Our target is a PRC-barrel domain-containing protein from Pseudohalioglobus lutimaris: MYLMKKQQPVVTSITRARFPQKRKLLGLRGRQLGDVECCGIDLRSGEVKYIELTTPGQNIRIAWCRVGIDEPSGAFRLLGDAGYN

Our starting binder is an antibody Fv: VH: EVQLQESGPSLVKPSQTLSLTCSVTGDSITSHVWSWIRKFPGNKLEYMGYIDPKGGTEYHPSLKSRISITRDTSKNQYYLQLNSVTTEDTATYYCARADDGYWGQGTSVTVSS VL: DIVLTQSPATLSVTPGDSVSLSCRASQSVLFLIHWYQQKSHESPRLLIKYANQSLSGIPSRFSGSGSGTDFTLSINSVETEDFGMYFCQQVFSWPETFGGGTKLEIK

This is the structural model for those sequences.
Amino acid sequence: MYLMKKQQPVVTSITRARFPQKRKLLGLRGRQLGDVECCGIDLRSGEVKYIELTTPGQNIRIAWCRVGIDEPSGAFRLLGDAGYN
Amino acid sequence: EVQLQESGPSLVKPSQTLSLTCSVTGDSITSHVWSWIRKFPGNKLEYMGYIDPKGGTEYHPSLKSRISITRDTSKNQYYLQLNSVTTEDTATYYCARADDGYWGQGTSVTVSS
Amino acid sequence: DIVLTQSPATLSVTPGDSVSLSCRASQSVLFLIHWYQQKSHESPRLLIKYANQSLSGIPSRFSGSGSGTDFTLSINSVETEDFGMYFCQQVFSWPETFGGGTKLEIK
């Protein structure tokens, strides 16, 4: 079996990119969770795959499917449920 | 210094409406999210709902048919109303400012005939 | 609803011991966990917000860690005033929920 014998080199098509402007990520009730300056873009599809959230304690990758736009402010908004509610 | 104080009856009969008041000093109730949280016998905590700076509310789904959270900004107070209570609503009720660690002292409410 | 499972239910220790309290979420809550202490006849006291953020007025022996589904509150060198109940709260998704608590008691 090809995969059982060896893995292909881990060369991802995902590239880290900076947004033109820093945005806040908002949580439930408009909580300001931190700043987003960077994302991961899949160069094969052109899709954003994740954002990088900067918090006081650590940087966190958040899957793009968990992210929406807060219409009034233009900030990113963390979607509450695991994507299906 | 922000302080919250619950007030209201300590005994309510089944089927009646429980009404509680939270009096807030040291902050405006239009500047933050304000919550009602209760602790049942046996140490189970339940986030009942909140009112936001715009006066919008959100309620725990299990309570949505019988709960109301309102406010009077001129008095700097917000309120809990829980209709059709049963003995299972016996708990200590807290008002709190969300995420900040400011809680009232709690008020014990018993629902009993 | 997101279920938070705290373990152990009771933890018996001698003052001076270092301990870890566990909170496990039924699905990822990222870093969106708060920790509270509640002593008998008192209101809950916020110890840690957002998994690991320290708060003014909270002794440095309290610290938090974890992300995703597994979270830990650590108490270095437990003091006599630390005995009581400890709760985690998820603030990721409505309804916000609390764990069942861990009782920290003197051995």

The site combines hydrophobic strand residues of the target, including L33, L53, I60 and L78, with two arginines, R29 and R31, and nearby loops. Numbering runs sequentially along each chain; residues marked heavy or light are the binder's, and the rest are the target's. Nobody has measured binding here: all structures and outcomes are computed.

Does L to W at light position 32 compromise binding? This CDR-L1 leucine rests against L33. Yes, predicted binding is compromised. The complex cannot be placed reliably, perhaps because tryptophan is too bulky here.

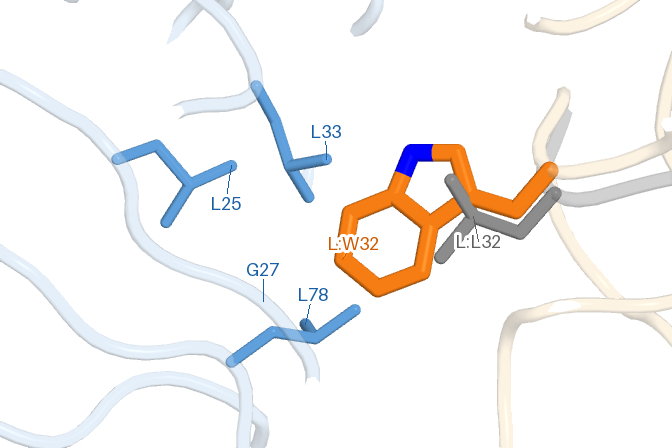
L to W at light position 32 near L33 and L78, with the old side chain gray, the new one orange and target residues blue. Each close-up shows one of several predicted models, with close polar atoms joined by dashes; the text follows the consensus of the predictions, so the two can differ.

Do F to H at light position 31 and S to F at light position 93 together improve affinity? The phenylalanine contacts L53, T55 and I60; the serine grazes L28, G80 and D81. No, predicted affinity drops, and the binding position becomes uncertain. Polar histidine may suit that greasy patch poorly, but either mutation could be responsible.

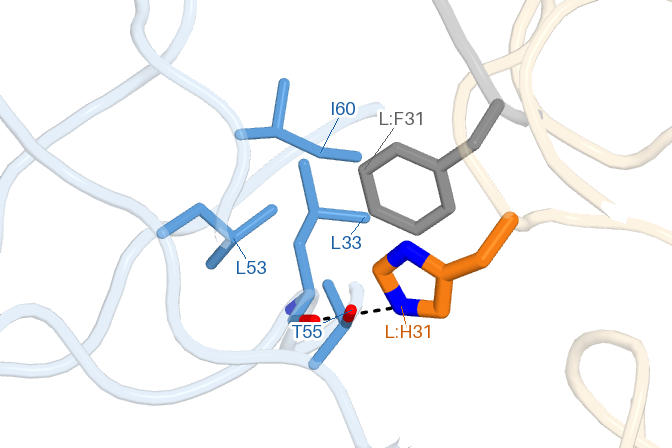
F to H at light position 31, with L33, L53, T55 and I60.

How does D to R at heavy position 99 affect recognition? This CDR-H3 aspartate forms salt bridges with R29 and R31. Modelled recognition suffers. No dependable arrangement emerges, probably because a positive charge now faces two others.

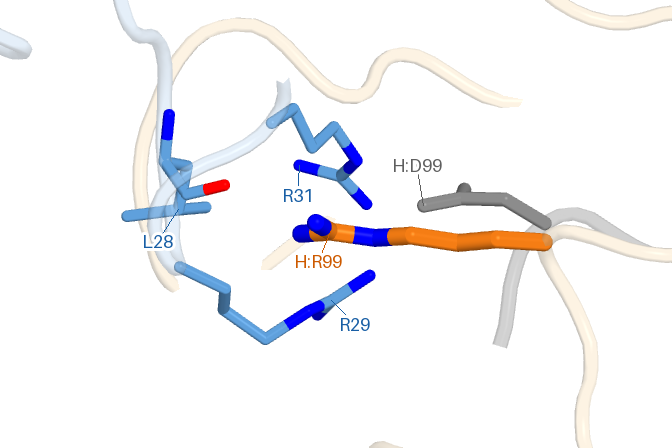
D to R at heavy position 99, overlaid on the earlier pose, with L28, R29 and R31.

Weaker or stronger: the binder with F to V at light position 92? The ring, in CDR-L3, lies against L78 and G80. Weaker, by prediction. The model cannot settle on a complex, and valine may be too short to reach those residues.

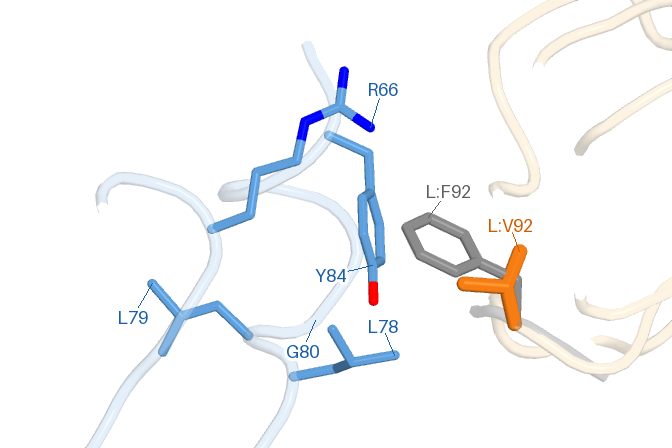
F to V at light position 92, with R66, L78 and G80.

Do A to D at heavy position 98 and N to F at light position 52 improve or worsen binding? The alanine has no lasting target contact, and the asparagine only brushes G57 and Q58. They improve predicted binding, and this becomes our working design. Heavy D98 bridges to both R29 and R31, while light F52 leans on Q58. Heavy Y47 and D99 lose their bonds to R29, and light W94 leaves L28. The added charge pairing looks helpful, though this design alone cannot divide the credit.

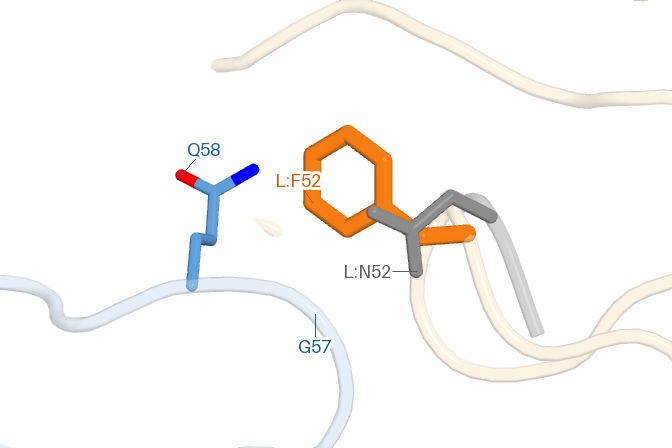
N to F at light position 52, with G57 and Q58.

Does D to R at heavy position 98 compromise binding? That aspartate pairs with both arginines. Yes, predicted binding falls sharply. No trustworthy complex forms in the model, presumably because attraction has turned into repulsion.

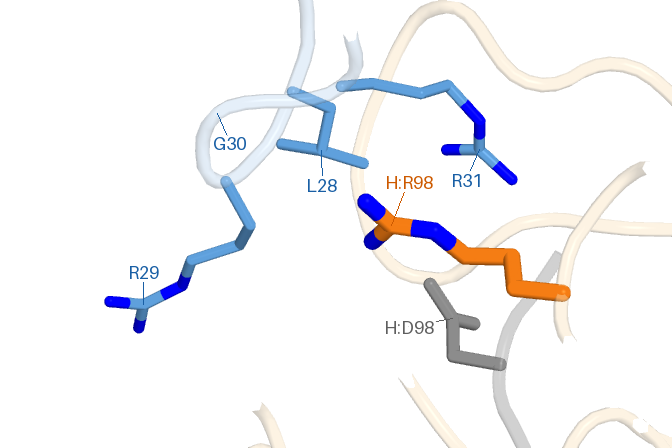
D to R at heavy position 98, with L28, R29, G30 and R31.

Could you tell me whether F to S at light position 52, with E to R at light position 96, improves affinity? The phenylalanine touches Q58; the CDR-L3 glutamate touches L28 and bridges to R29 and R31. No, predicted affinity plunges, leaving the pose in doubt. Charge reversal is the natural suspect, but the two effects are not separated.

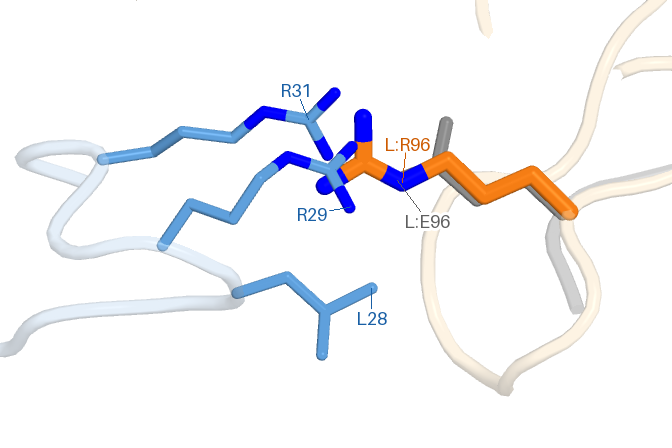
E to R at light position 96, overlaid on the earlier pose, with L28, R29 and R31.

What does L to I at light position 32 do to recognition? Again we are replacing the leucine against L33. Computed recognition suffers, with no reliable placement. Isoleucine is the same size but branches nearer the backbone, so, taken with tryptophan, it suggests that shape matters as well as hydrophobicity.

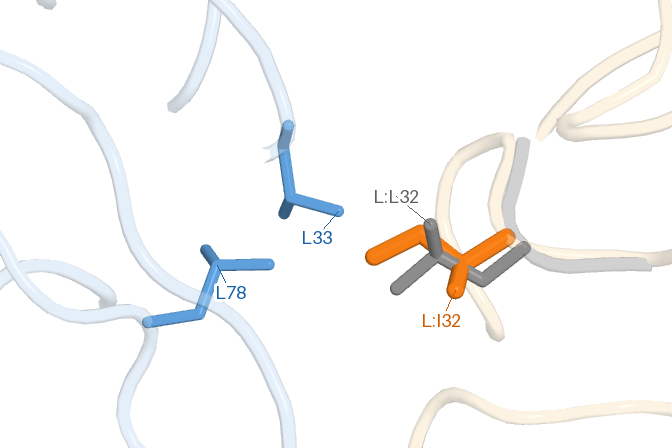
L to I at light position 32, with L33 and L78.

Weaker or stronger: the binder with F to N at light position 52? This CDR-L2 ring sits on Q58. Neither, the prediction says, so the working design keeps phenylalanine. The restored asparagine again just skims G57 and Q58. Since the ring is dispensable at this stage, heavy D98 probably supplied the earlier gain.

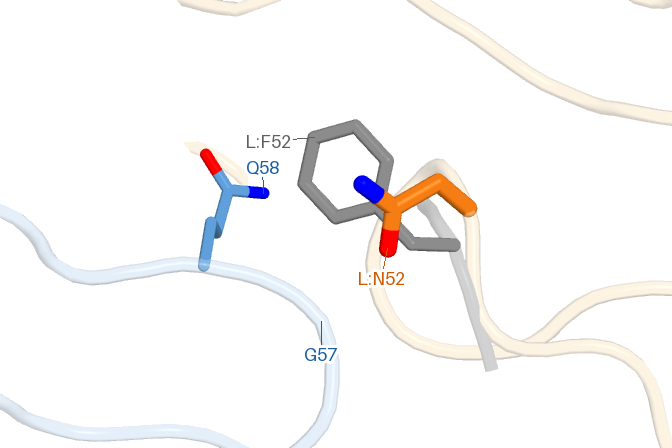
F to N at light position 52, with G57 and Q58.

Can you tell me whether D to W at heavy position 98 improves or worsens binding? The aspartate holds R29 and R31. It greatly worsens predicted binding, and the model finds no convincing fit. Tryptophan can stack with arginine, but here it removes the negative charge and probably crowds the site.

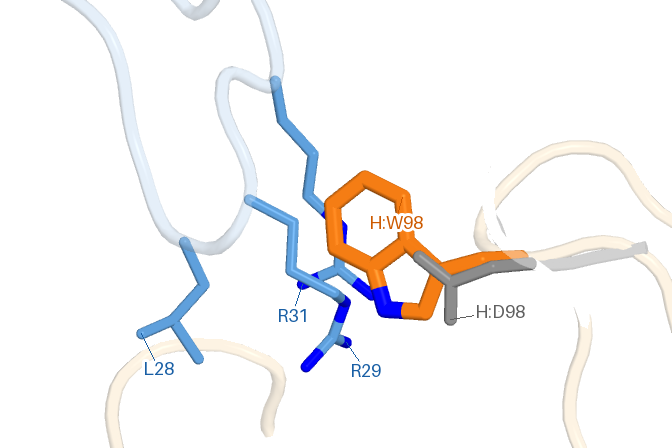
D to W at heavy position 98, overlaid on the earlier pose, with L28, R29 and R31.

Does F to L at light position 92 compromise binding? The phenylalanine covers L78 and G80. It doesn't; predicted binding strengthens, and we carry the mutation forward. Light L92 contacts G80, while light L32 gains L78 and light F52 gains I60. Leucine may keep the reach that valine lacks while letting its neighbours settle closer than phenylalanine does.

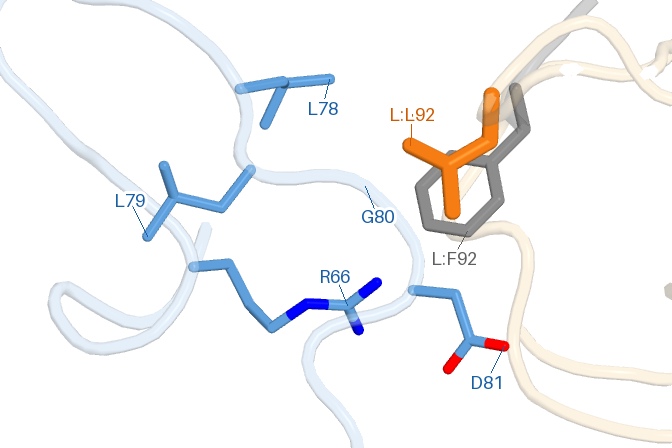
F to L at light position 92, with L78, L79, G80 and D81.

Would you say that S to P at light position 93 improves affinity? The serine lightly meets L28, G80 and D81. No, modelled affinity drops. Proline makes no persistent contact. Light F31 gains L25 and I62, and light F52 gains L53, but light L32 loses L78, light F52 loses Q58 and light E96 loses L28. Proline's rigid backbone may reshape CDR-L3 and shift the binder.

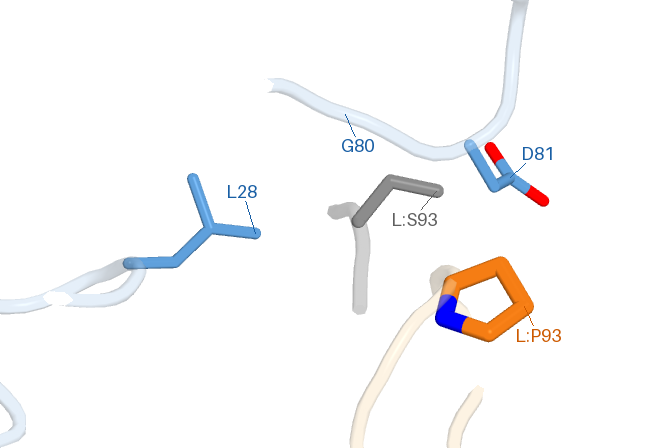
S to P at light position 93, with L28, G80 and D81.

Can you help me understand how V to Y at heavy position 33 affects recognition? This CDR-H1 valine touches R29. Predicted recognition improves, and tyrosine joins the working design. Its partner is still R29, so no new contact explains the gain; an aromatic face may simply suit arginine's flat, charged end better.

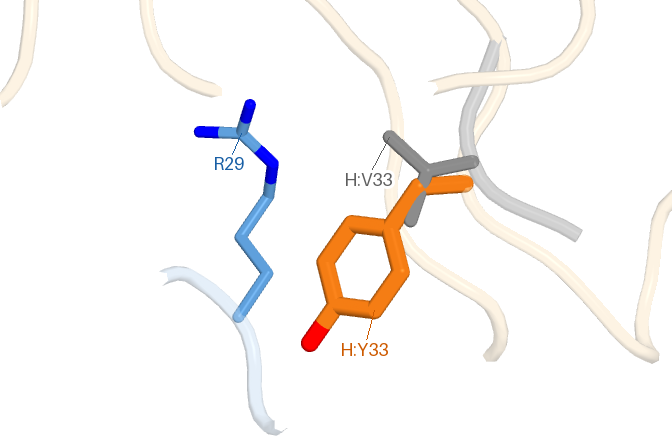
V to Y at heavy position 33, with R29.

Weaker or stronger: the binder with Q to Y at light position 27? This CDR-L1 glutamine has no consistent hold on the target. Stronger, in the model, so we keep it. Tyrosine lies against R66, on a helix, and D81, in a loop. Light S28 now hydrogen-bonds to R66 and light I2 reaches D81, although light Q53 leaves P56. The ring appears to extend the interface and bring its neighbours along.

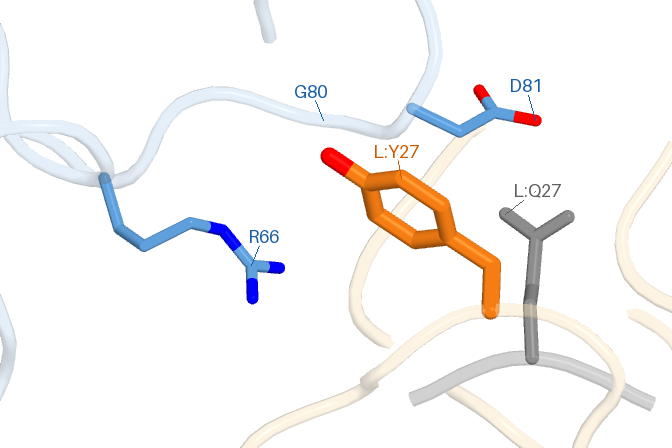
Q to Y at light position 27, with R66, G80 and D81.

Does Y to F at light position 50 improve or worsen binding? This CDR-L2 tyrosine rests on L33. It worsens predicted binding severely. Phenylalanine touches R31 and L33, heavy Y47 and D99 regain their bonds to R29, and light V91 contacts R31. However, heavy D98 loses its salt bridge to R31, and light S93 a hydrogen bond to D81. Removing the hydroxyl may disturb the polar network, though the contacts hardly explain so large a fall.

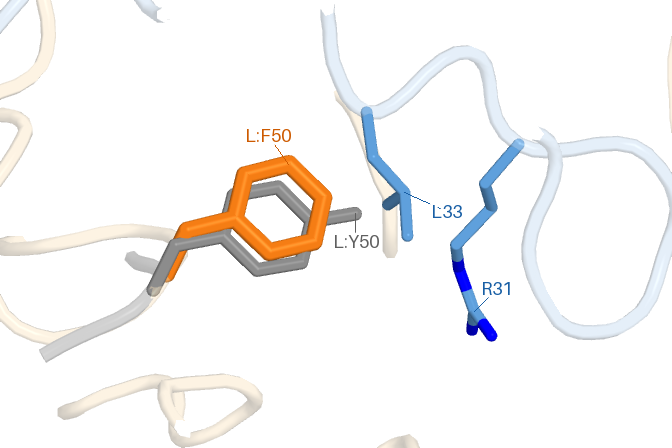
Y to F at light position 50, with R31 and L33.

Does F to S at light position 52, on its own, compromise binding? The ring now contacts both Q58 and I60. Yes, predicted binding weakens. Serine hydrogen-bonds to Q58 but gives up I60. Asparagine was tolerated before the ring reached I60, so that hydrophobic contact may be what now makes phenylalanine useful.

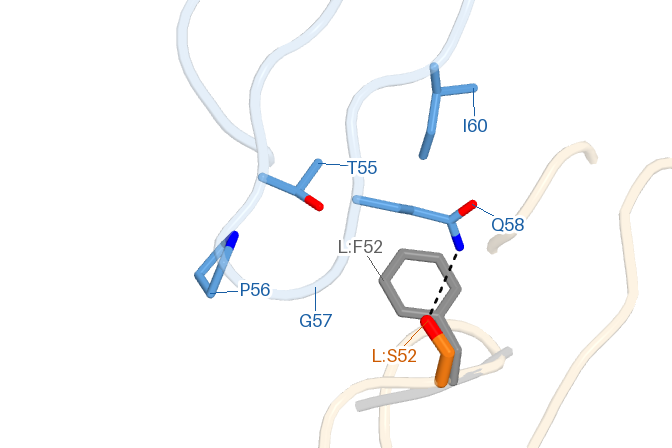
F to S at light position 52, with P56, G57, Q58 and I60.

The best design overall carries heavy Y33 and D98 with light Y27, F52 and L92. It is predicted to bind far better than the starting design, through a confidently modelled interface.

Its sequence is: VH: EVQLQESGPSLVKPSQTLSLTCSVTGDSITSHYWSWIRKFPGNKLEYMGYIDPKGGTEYHPSLKSRISITRDTSKNQYYLQLNSVTTEDTATYYCARDDDGYWGQGTSVTVSS VL: DIVLTQSPATLSVTPGDSVSLSCRASYSVLFLIHWYQQKSHESPRLLIKYAFQSLSGIPSRFSGSGSGTDFTLSINSVETEDFGMYFCQQVLSWPETFGGGTKLEIK

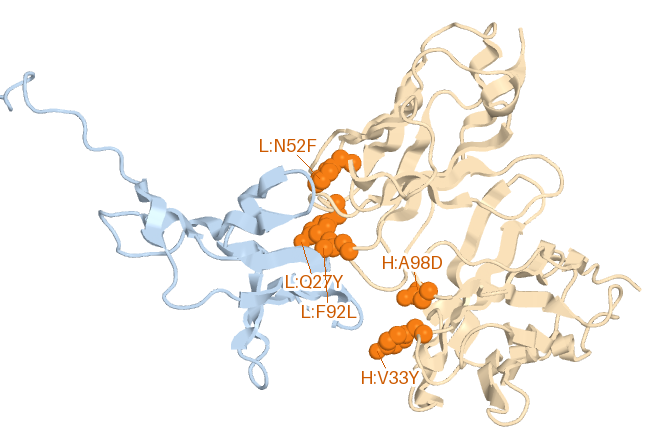
The final complex, with the target pale blue, the binder pale orange and side chains that differ from the start as orange spheres.

So what does this target want? The predictions favor acidic side chains facing R29 and R31, at heavy positions 98 and 99 and light position 96, with tyrosines at heavy positions 33 and 50 against R29. On the hydrophobic strands, they favor closely fitted side chains: light F31 against L33, L53 and I60, light Y50 against L33, and light L30, L32 and L92 around L78. At the edges, they favor light Y27 and S28 at R66, light S93 at D81, and light F52 where it can reach I60.

They argue against positive charge facing the arginine pair, and against tryptophan at heavy position 98. In the light chain, they disfavor tryptophan or isoleucine at 32, valine at 92, proline at 93, serine at 52 and loss of the tyrosine hydroxyl at 50.